Target: Type II secretion system protein GspE N-terminal domain-containing protein, from Planctomycetota.

Target sequence (possibly a single domain): MGVRLGELMVHKGLLSEDERNAILEAQLESGRPFGLLAEQMFGVSPRDVEQIWAEQFAELAEKIDPCTSSAAPEALACIERRQAWQFRTVPMRFEGSELVIATDAASLPRAMRFVGWRIARPCRFVLADPDALSMALQTYYPMAGLDSRTLAELTRDVSR

Starting minibinder: DARELFRFYYLLFQAWRYFGDPEFRRAFREDEEEARRFLENFRALVREISSPEFRRKYPKEYAYFSRAVRSLRREFGLDDLLR

The predicted pose of the binder on its target:
Amino acid sequence: MGVRLGELMVHKGLLSEDERNAILEAQLESGRPFGLLAEQMFGVSPRDVEQIWAEQFAELAEKIDPCTSSAAPEALACIERRQAWQFRTVPMRFEGSELVIATDAASLPRAMRFVGWRIARPCRFVLADPDALSMALQTYYPMAGLDSRTLAELTRDVSR
Amino acid sequence: DARELFRFYYLLFQAWRYFGDPEFRRAFREDEEEARRFLENFRALVREISSPEFRRKYPKEYAYFSRAVRSLRREFGLDDLLR
């Protein structure tokens, strides 16, 4: 349900309690997603809605150390090296038809958008420490000659 | 569980944005294969939500998602597009 999303939006000052209740009522009538109604009814920005989705996902996400788990070759093949570094994502394995993808909390908003547009299968994110994720990216998608400045440039879009 | 349900909520939100926002759809214009994959993923989501297994596992959420999908299909005329 969209109730938790609305609670976070009120906590962050994006909505008042009265506005949240108005959205919940409209949602019962229309079936439209809470985030969409927040944008349409009260002008919450799409960027703020995306950030709240990522925060709620992060609260629910399983934690992983991708350096102690081997990534399956068939999972790794689901994305290109450039995509892995650009979005800071490492597909680790399939669980049934679902692709389990490691990322970090800062990268999550961009990674969630990337998955929705680029990967034609069910996906689930698991969260890794940023340093462990960087090590896994170098292990599975090595970029020869890559320095810390270049890595920062490749990952800069995730933070903005 | 909560993680599984969150996936359904998020993908449904993305579907509403895809069909209702020409700017969002424009990201798929240069790659028809990705648009096709997105639509196939959406079809799979609808089948999953409509399944007897989903209804048994999540009876309250089934009622909500059924209404949400019906509203989405009516709003954007998706029965023809998703055949």
């Amino acid at each position: 349900m969209g109730v938790r999303l609305g609670e976070l939006m009120v906590h962050k000052g994006l909505l008042s309690e009265d506005e949240r209740n108005a959205i919940l009522e409209a949602q019962l009538e229309s079936g439209r997603p809470f985030g969409l109604l927040a944008e349409q009814m009260f002008g919450v920005s799409p960027r703020d809605v995306e950030q709240i989705w990522a925060e709620q996902f992060a609260e629910l996400a399983e934690k992983i150390d991708p350096c102690t788990s081997s990534a399956a070759p068939e999972a790794l093949a689901c994305i290109e090296r450039r995509q892995a570094w650009q979005f800071r994502t490492v597909p680790m394995r399939f669980e049934g038809s679902e692709l389990v993808i490691a990322t970090d909390a800062a990268s999550l908003p961009r990674a969630m958008r990337f998955v929705g547009w680029r990967i034609a299968r069910p996906c689930r994110f698991v969260l890794a420490d940023p340093d462990a994720l960087s090590m896994a990216l170098q292990t599975y998608y090595p970029m020869a000659g890559l320095d810390s400045r270049t890595l920062a440039e490749l990952t800069r879009d995730v933070s903005r | 569980d909560a993680r599984e349900l969150f996936r359904f909520y998020y993908l449904l939100f993305q579907a509403w944005r895809y069909f209702g926002d020409p700017e969002f759809r424009r990201a798929f214009r240069e790659d028809e294969e990705e648009a096709r994959r997105f639509l196939e993923n959406f079809r799979a989501l609808v089948r999953e939500i409509s399944s007897p297994e989903f209804r048994r596992k999540y009876p309250k959420e089934y009622a909500y998602f059924s209404r949400a999908v019906r509203s989405l299909r009516r709003e954007f005329g998706l029965d023809d597009l998703l055949r």

All structures and binding outcomes here are computational predictions, and none has been measured.

## Step 1: Tyr10 and Glu34

Following p.Tyr10Leu and p.Glu34Asn, the design is predicted to bind more weakly than the start. Binder Tyr10, in helix 1, rests against target Trp53 and Met112, while binder Glu34, in helix 3, forms a salt bridge with target Arg118. The variant cannot be placed reliably, and the effects of losing the ring and the charge cannot be separated.

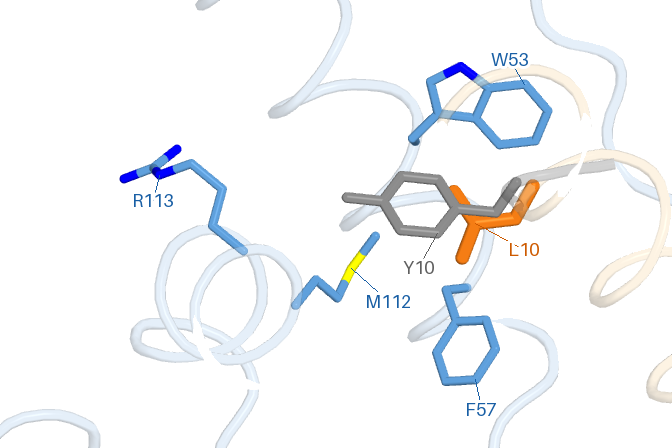
Close-up of p.Tyr10Leu, with the old side chain gray, the new one orange and target Trp53, Phe57 and Met112 blue. Throughout, dashed lines are the polar contacts of just the one model drawn; the description keeps to bonds found in a majority of the models.

## Step 2: Phe13 and Phe38

With p.Phe13Val and p.Phe38His, the modelled complex seems far more loosely bound. Binder Phe13, in helix 1, nestles among target Pro33, Gly35, Leu36, Val49 and Trp53, whereas binder Phe38, in helix 3, only grazes target Gly116. No dependable binding geometry emerges. Valine may underfill the hydrophobic patch, though neither change is isolated.

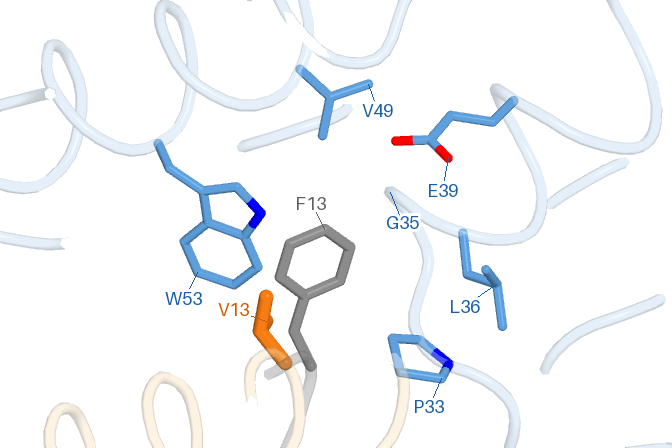
The p.Phe13Val change, overlaid on the earlier pose, with target Pro33, Val49 and Trp53.

## Step 3: Arg17

Here is the prediction for p.Arg17Thr: binding is down. Binder Arg17 reaches from helix 1 to form a salt bridge with target Glu39. The variant's placement is uncertain, but short, neutral threonine presumably cannot replace that pairing.

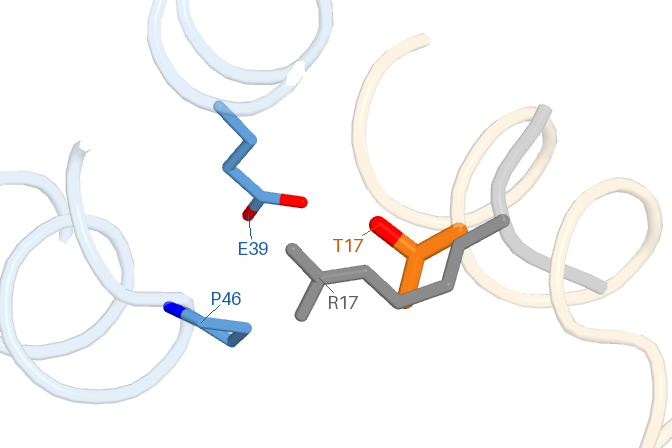
The p.Arg17Thr change, overlaid on the earlier pose, with target Glu39 and Pro46.

## Step 4: Gln14 and Glu75

With p.Gln14His and p.Glu75Arg, computed binding comes out far weaker than for the incumbent. Binder Gln14, in helix 1, brushes target Arg113 and Gly116, and binder Glu75, in helix 5, pairs with target Arg32. The variant has no reliable placement. Reversing the charge at position 75 could turn attraction into repulsion, but histidine may also contribute.

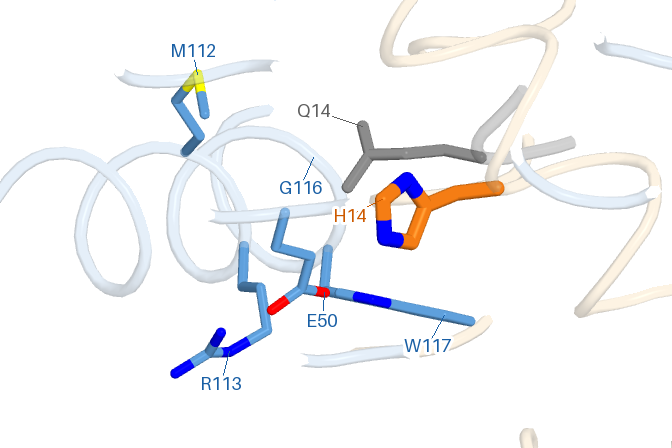
The p.Gln14His change with target Arg113, Gly116 and Trp117.

## Step 5: Arg17

In silico, the p.Arg17Tyr variant's affinity declines sharply relative to the incumbent. Tyrosine can donate a hydrogen bond but lacks the charge for a salt bridge with target Glu39. Its own contacts are unresolved because the binder's position is uncertain.

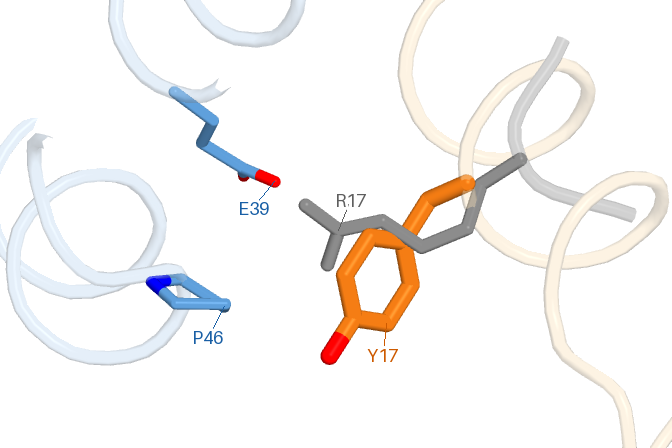
The p.Arg17Tyr change with target Glu39 and Pro46.

## Step 6: Arg17

Under p.Arg17Phe, interaction with the target is expected to be strongly disfavoured. The charge facing target Glu39 is again removed, and no trustworthy arrangement results. Both aromatics fare worse than threonine, suggesting that a rigid ring adds a steric penalty to the missing salt bridge.

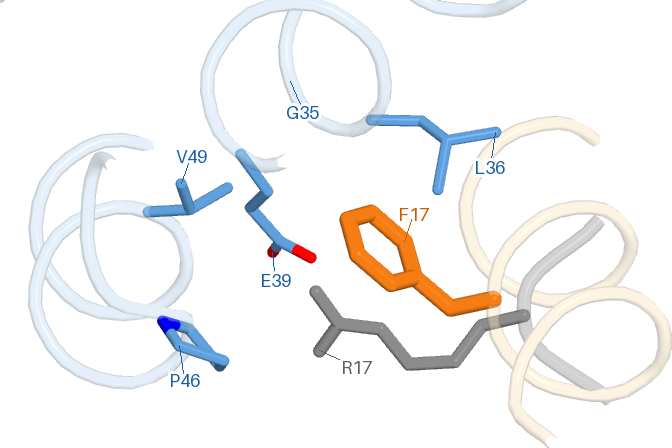
The p.Arg17Phe change, overlaid on the earlier pose, with target Leu36, Glu39 and Val49.

## Step 7: Phe28

Following p.Phe28Lys, the design is predicted to bind more weakly. Binder Phe28, in helix 2, lies against target Trp117, while the variant cannot be positioned with confidence. Substituting a charge for the ring may disturb this hydrophobic contact or the binder's own packing. The starting design remains the incumbent.

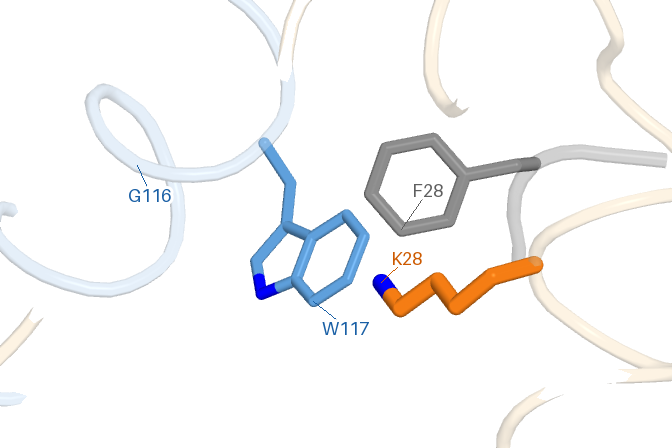
The p.Phe28Lys change with target Gly116 and Trp117.

## Step 8: Tyr18

With p.Tyr18Lys, the modelled complex seems more tightly bound, and this variant becomes the incumbent. Binder Tyr18, in helix 1, has no consistent target partner, and lysine only skims target Trp117. Meanwhile, binder Phe13 loses contact with target Leu36. These contacts do not explain the gain.

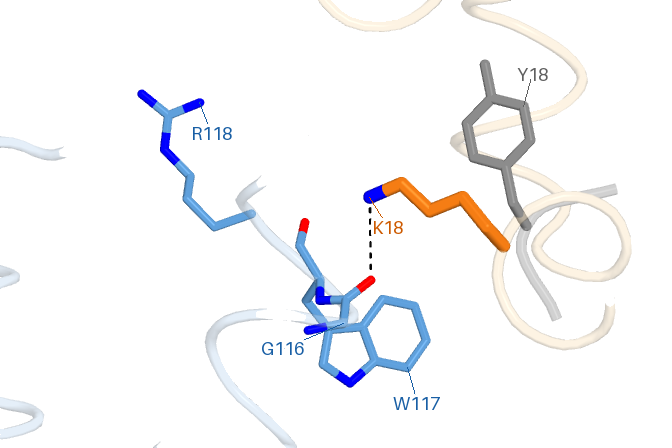
The p.Tyr18Lys change, with the old binder overlaid on the new pose, near target Trp117 and Arg118.

## Step 9: Phe13

The prediction for p.Phe13Met is that binding is sharply down. Methionine keeps phenylalanine's contacts with target Pro33 and Trp53 but loses those with Gly35 and Val49. Hydrophobicity alone appears insufficient: the site seems to need the broad, flat surface of a ring, which valine also lacks.

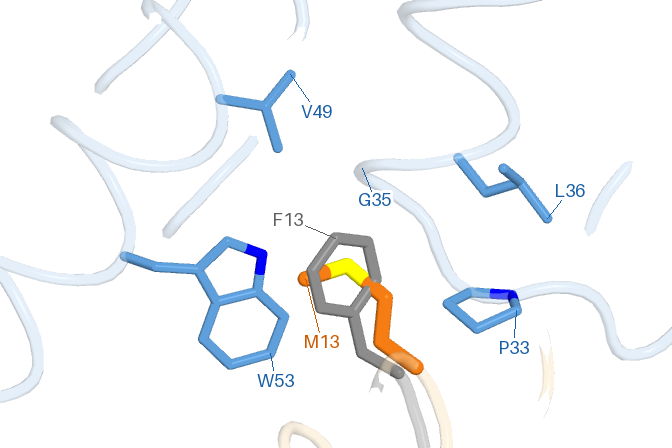
The p.Phe13Met change with target Pro33, Gly35, Val49 and Trp53.

## Step 10: Phe6

With p.Phe6Leu, computed binding comes out stronger than for the incumbent, and the change is kept. At this helix 1 position, leucine retains contact with target Trp53, Gln56 and Phe57 but gives up Leu60. Binder Arg3 now meets target Arg124, and binder Leu11 and Gln14 settle against target Trp117. The smaller side chain may let the whole helix seat better.

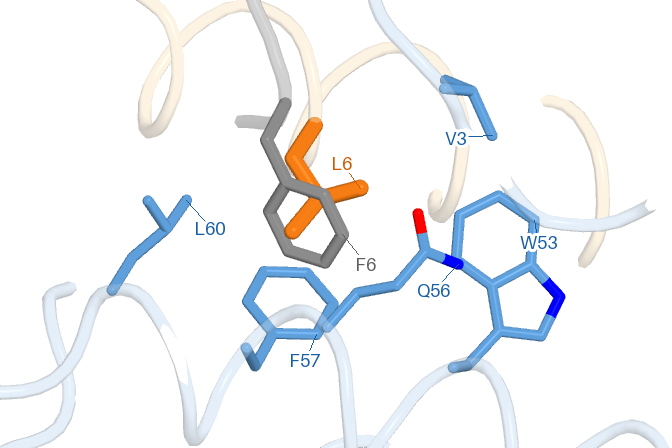
The p.Phe6Leu change with target Trp53, Gln56, Phe57 and Leu60.

## Step 11: Leu45

In silico, the p.Leu45Lys variant's affinity is on par with the incumbent, which stays. Binder Leu45, in helix 3, grazes target Trp117, while lysine finds no lasting partner. The contacts gained in step 10 disappear, but binder Arg7 gains a salt bridge with target Glu98 and meets the like-charged target Arg124. These shifts may cancel.

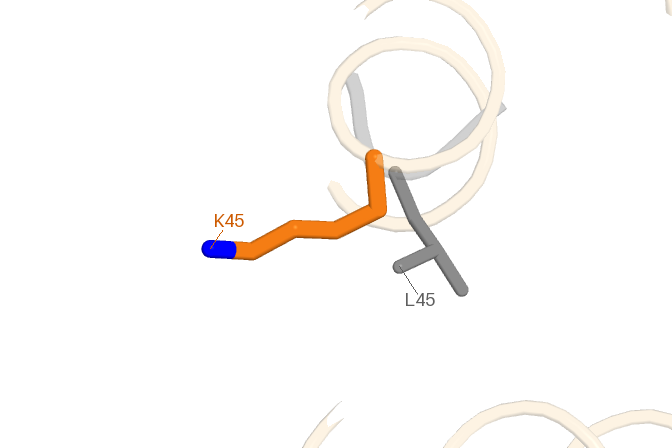
The p.Leu45Lys change, with the old binder overlaid on the new pose and no target residue near enough to draw.

## Step 12: Tyr10 and Gln14

Under p.Tyr10Phe and p.Gln14Asn, interaction is expected to be disfavoured. Binder Phe10 still contacts target Trp53, Phe57 and Met112 but lacks tyrosine's hydrogen bond to Glu50. Binder residue 14 shifts from target Trp117 to Gly116, and that tryptophan loses binder Leu11 while gaining Lys18. The missing hydroxyl is a plausible cause, but the paired changes leave this open.

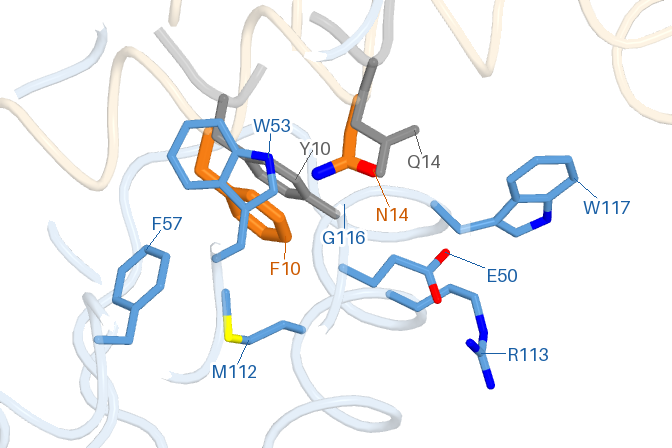
The p.Tyr10Phe and p.Gln14Asn changes with target Glu50, Trp53, Gly116 and Trp117.

## Step 13: Glu34

Following p.Glu34Asp, the design is predicted to bind about as strongly as before. The incumbent's Glu34 makes only glancing contact with target Arg118, whereas aspartate forms a salt bridge. The cost of shedding water may offset that attraction. The change is not kept.

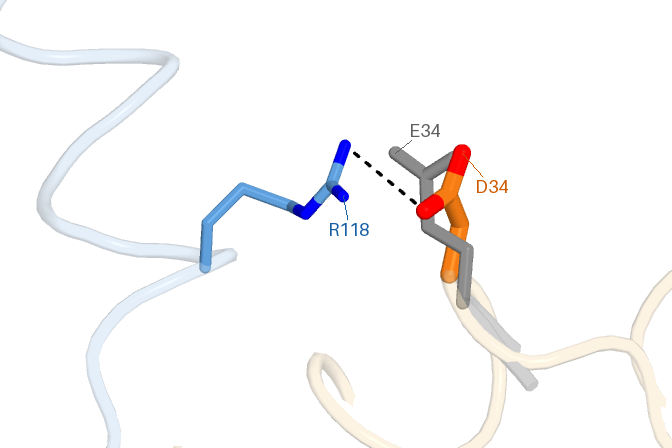
The p.Glu34Asp change with target Arg118.

## Step 14: Gln14

With p.Gln14Glu, the modelled complex seems about as tightly bound, so the incumbent stays. Both side chains lie against target Trp117, suggesting that their shared length matters more here than charge.

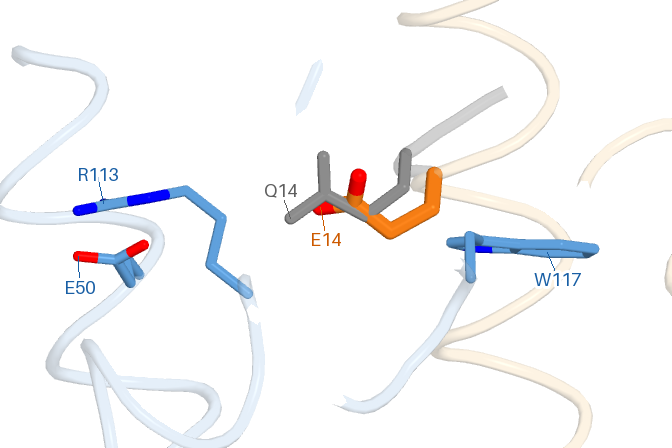
The p.Gln14Glu change with target Glu50, Arg113 and Trp117.

## Step 15: Phe38

For p.Phe38Val, predicted binding is essentially flat, and the change is dropped. The incumbent's Phe38 leans on target Trp117. Valine makes no persistent target contact, and binder Leu11 also leaves the tryptophan, so these particular contacts appear dispensable.

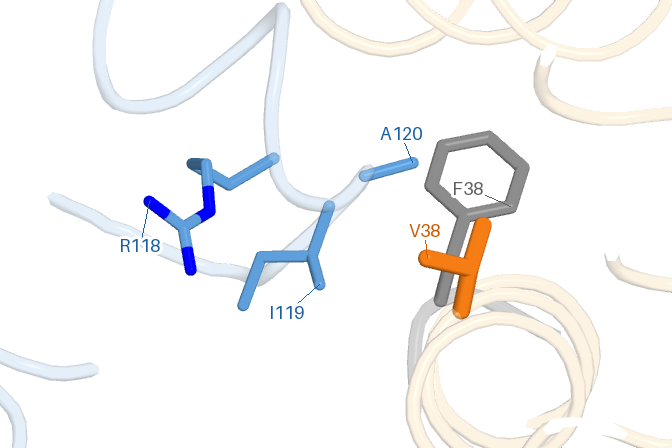
The p.Phe38Val change, with the old binder overlaid on the new pose, near target Arg118, Ile119 and Ala120.

## Step 16: Glu61 and Ala68

With p.Glu61Ala and p.Ala68Ser, computed binding comes out stronger than for the incumbent, and both helix 5 changes carry forward. Binder position 61 has no regular target contact before or after. Binder Ala68 only brushes target Gly31, whereas serine sits against it and hydrogen-bonds to its backbone.

Binder Arg67 also gains hydrogen bonds to the backbone of target Gln27 and Leu28, and binder Asn41 meets target Ala120, while binder Leu11 and Gln14 leave target Trp117. Serine's small hydroxyl plausibly suits the accessible backbone of a glycine in a loop, but neither change is tested alone.

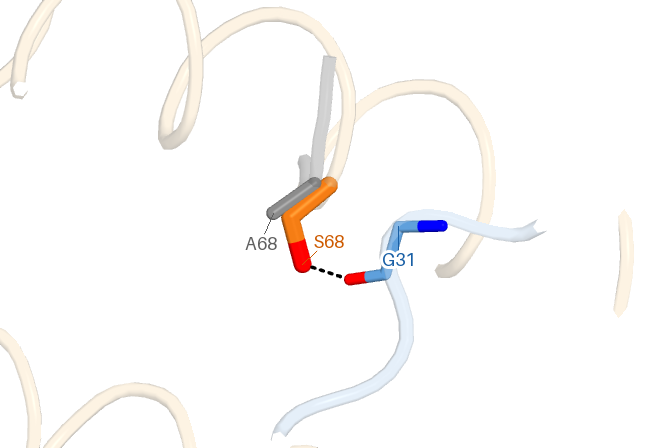
The p.Ala68Ser change with target Gly31.

## Step 17: Glu75

In silico, the p.Glu75Val variant's affinity is on par with the incumbent, which stays. The salt bridge with target Arg32 gives way to a light touch, and binder Arg67 loses its bonds to the target backbone. Binder Glu34 gains a salt bridge with target Arg118, which may compensate.

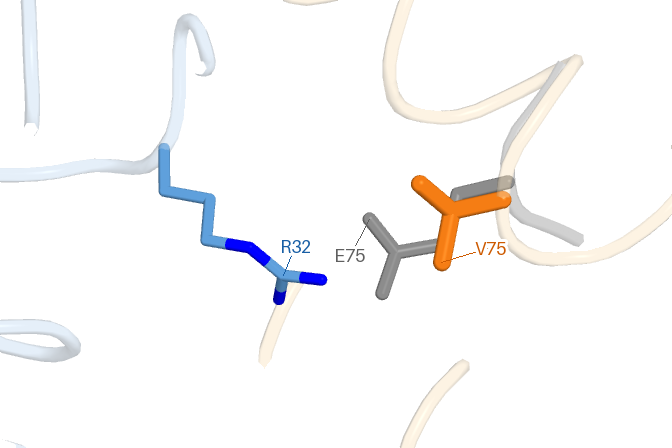
The p.Glu75Val change with target Arg32.

## The resulting design

The best design comes from step 16 and carries p.Phe6Leu, p.Tyr18Lys, p.Glu61Ala and p.Ala68Ser. It is predicted to bind far more strongly than the start, with a confidently modelled interface.

Final sequence: DARELLRFYYLLFQAWRKFGDPEFRRAFREDEEEARRFLENFRALVREISSPEFRRKYPKAYAYFSRSVRSLRREFGLDDLLR

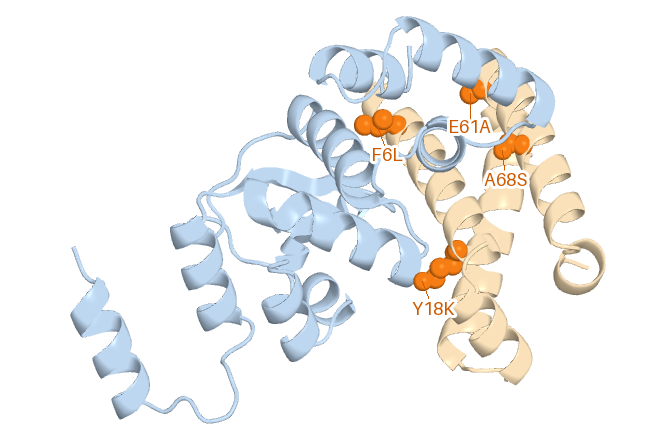
The final complex, with the target pale blue, the binder pale orange and side chains that differ from the start as orange spheres.

## What this target wants

The predictions favour a binder whose helix 1 presents a hydrophobic face to target Trp53 and its neighbours. On that helix, they prefer leucine to phenylalanine at 6, and favour tyrosine at 10 for packing and a hydrogen bond to target Glu50. They also favour phenylalanine at 13 and arginine at 17, which pairs with target Glu39 and Glu50 in the final model. Lysine is preferred to tyrosine at binder position 18, for unclear reasons.

Along helix 5, the favoured design uses Tyr64, Arg67, Ser68 and Ser71 to hydrogen-bond with the target stretch from Gln27 to Gly31, largely through its backbone, although their individual contributions are untested. Binder positions 14, 34, 38, 45 and 75 each tolerate a substitution.

The predictions argue against removing the binder's ring at 13, placing neutral or especially aromatic residues at 17, and putting lysine at 28. Replacing binder Tyr10 or making position 75 positive also looks unfavourable, though that evidence comes only from paired changes.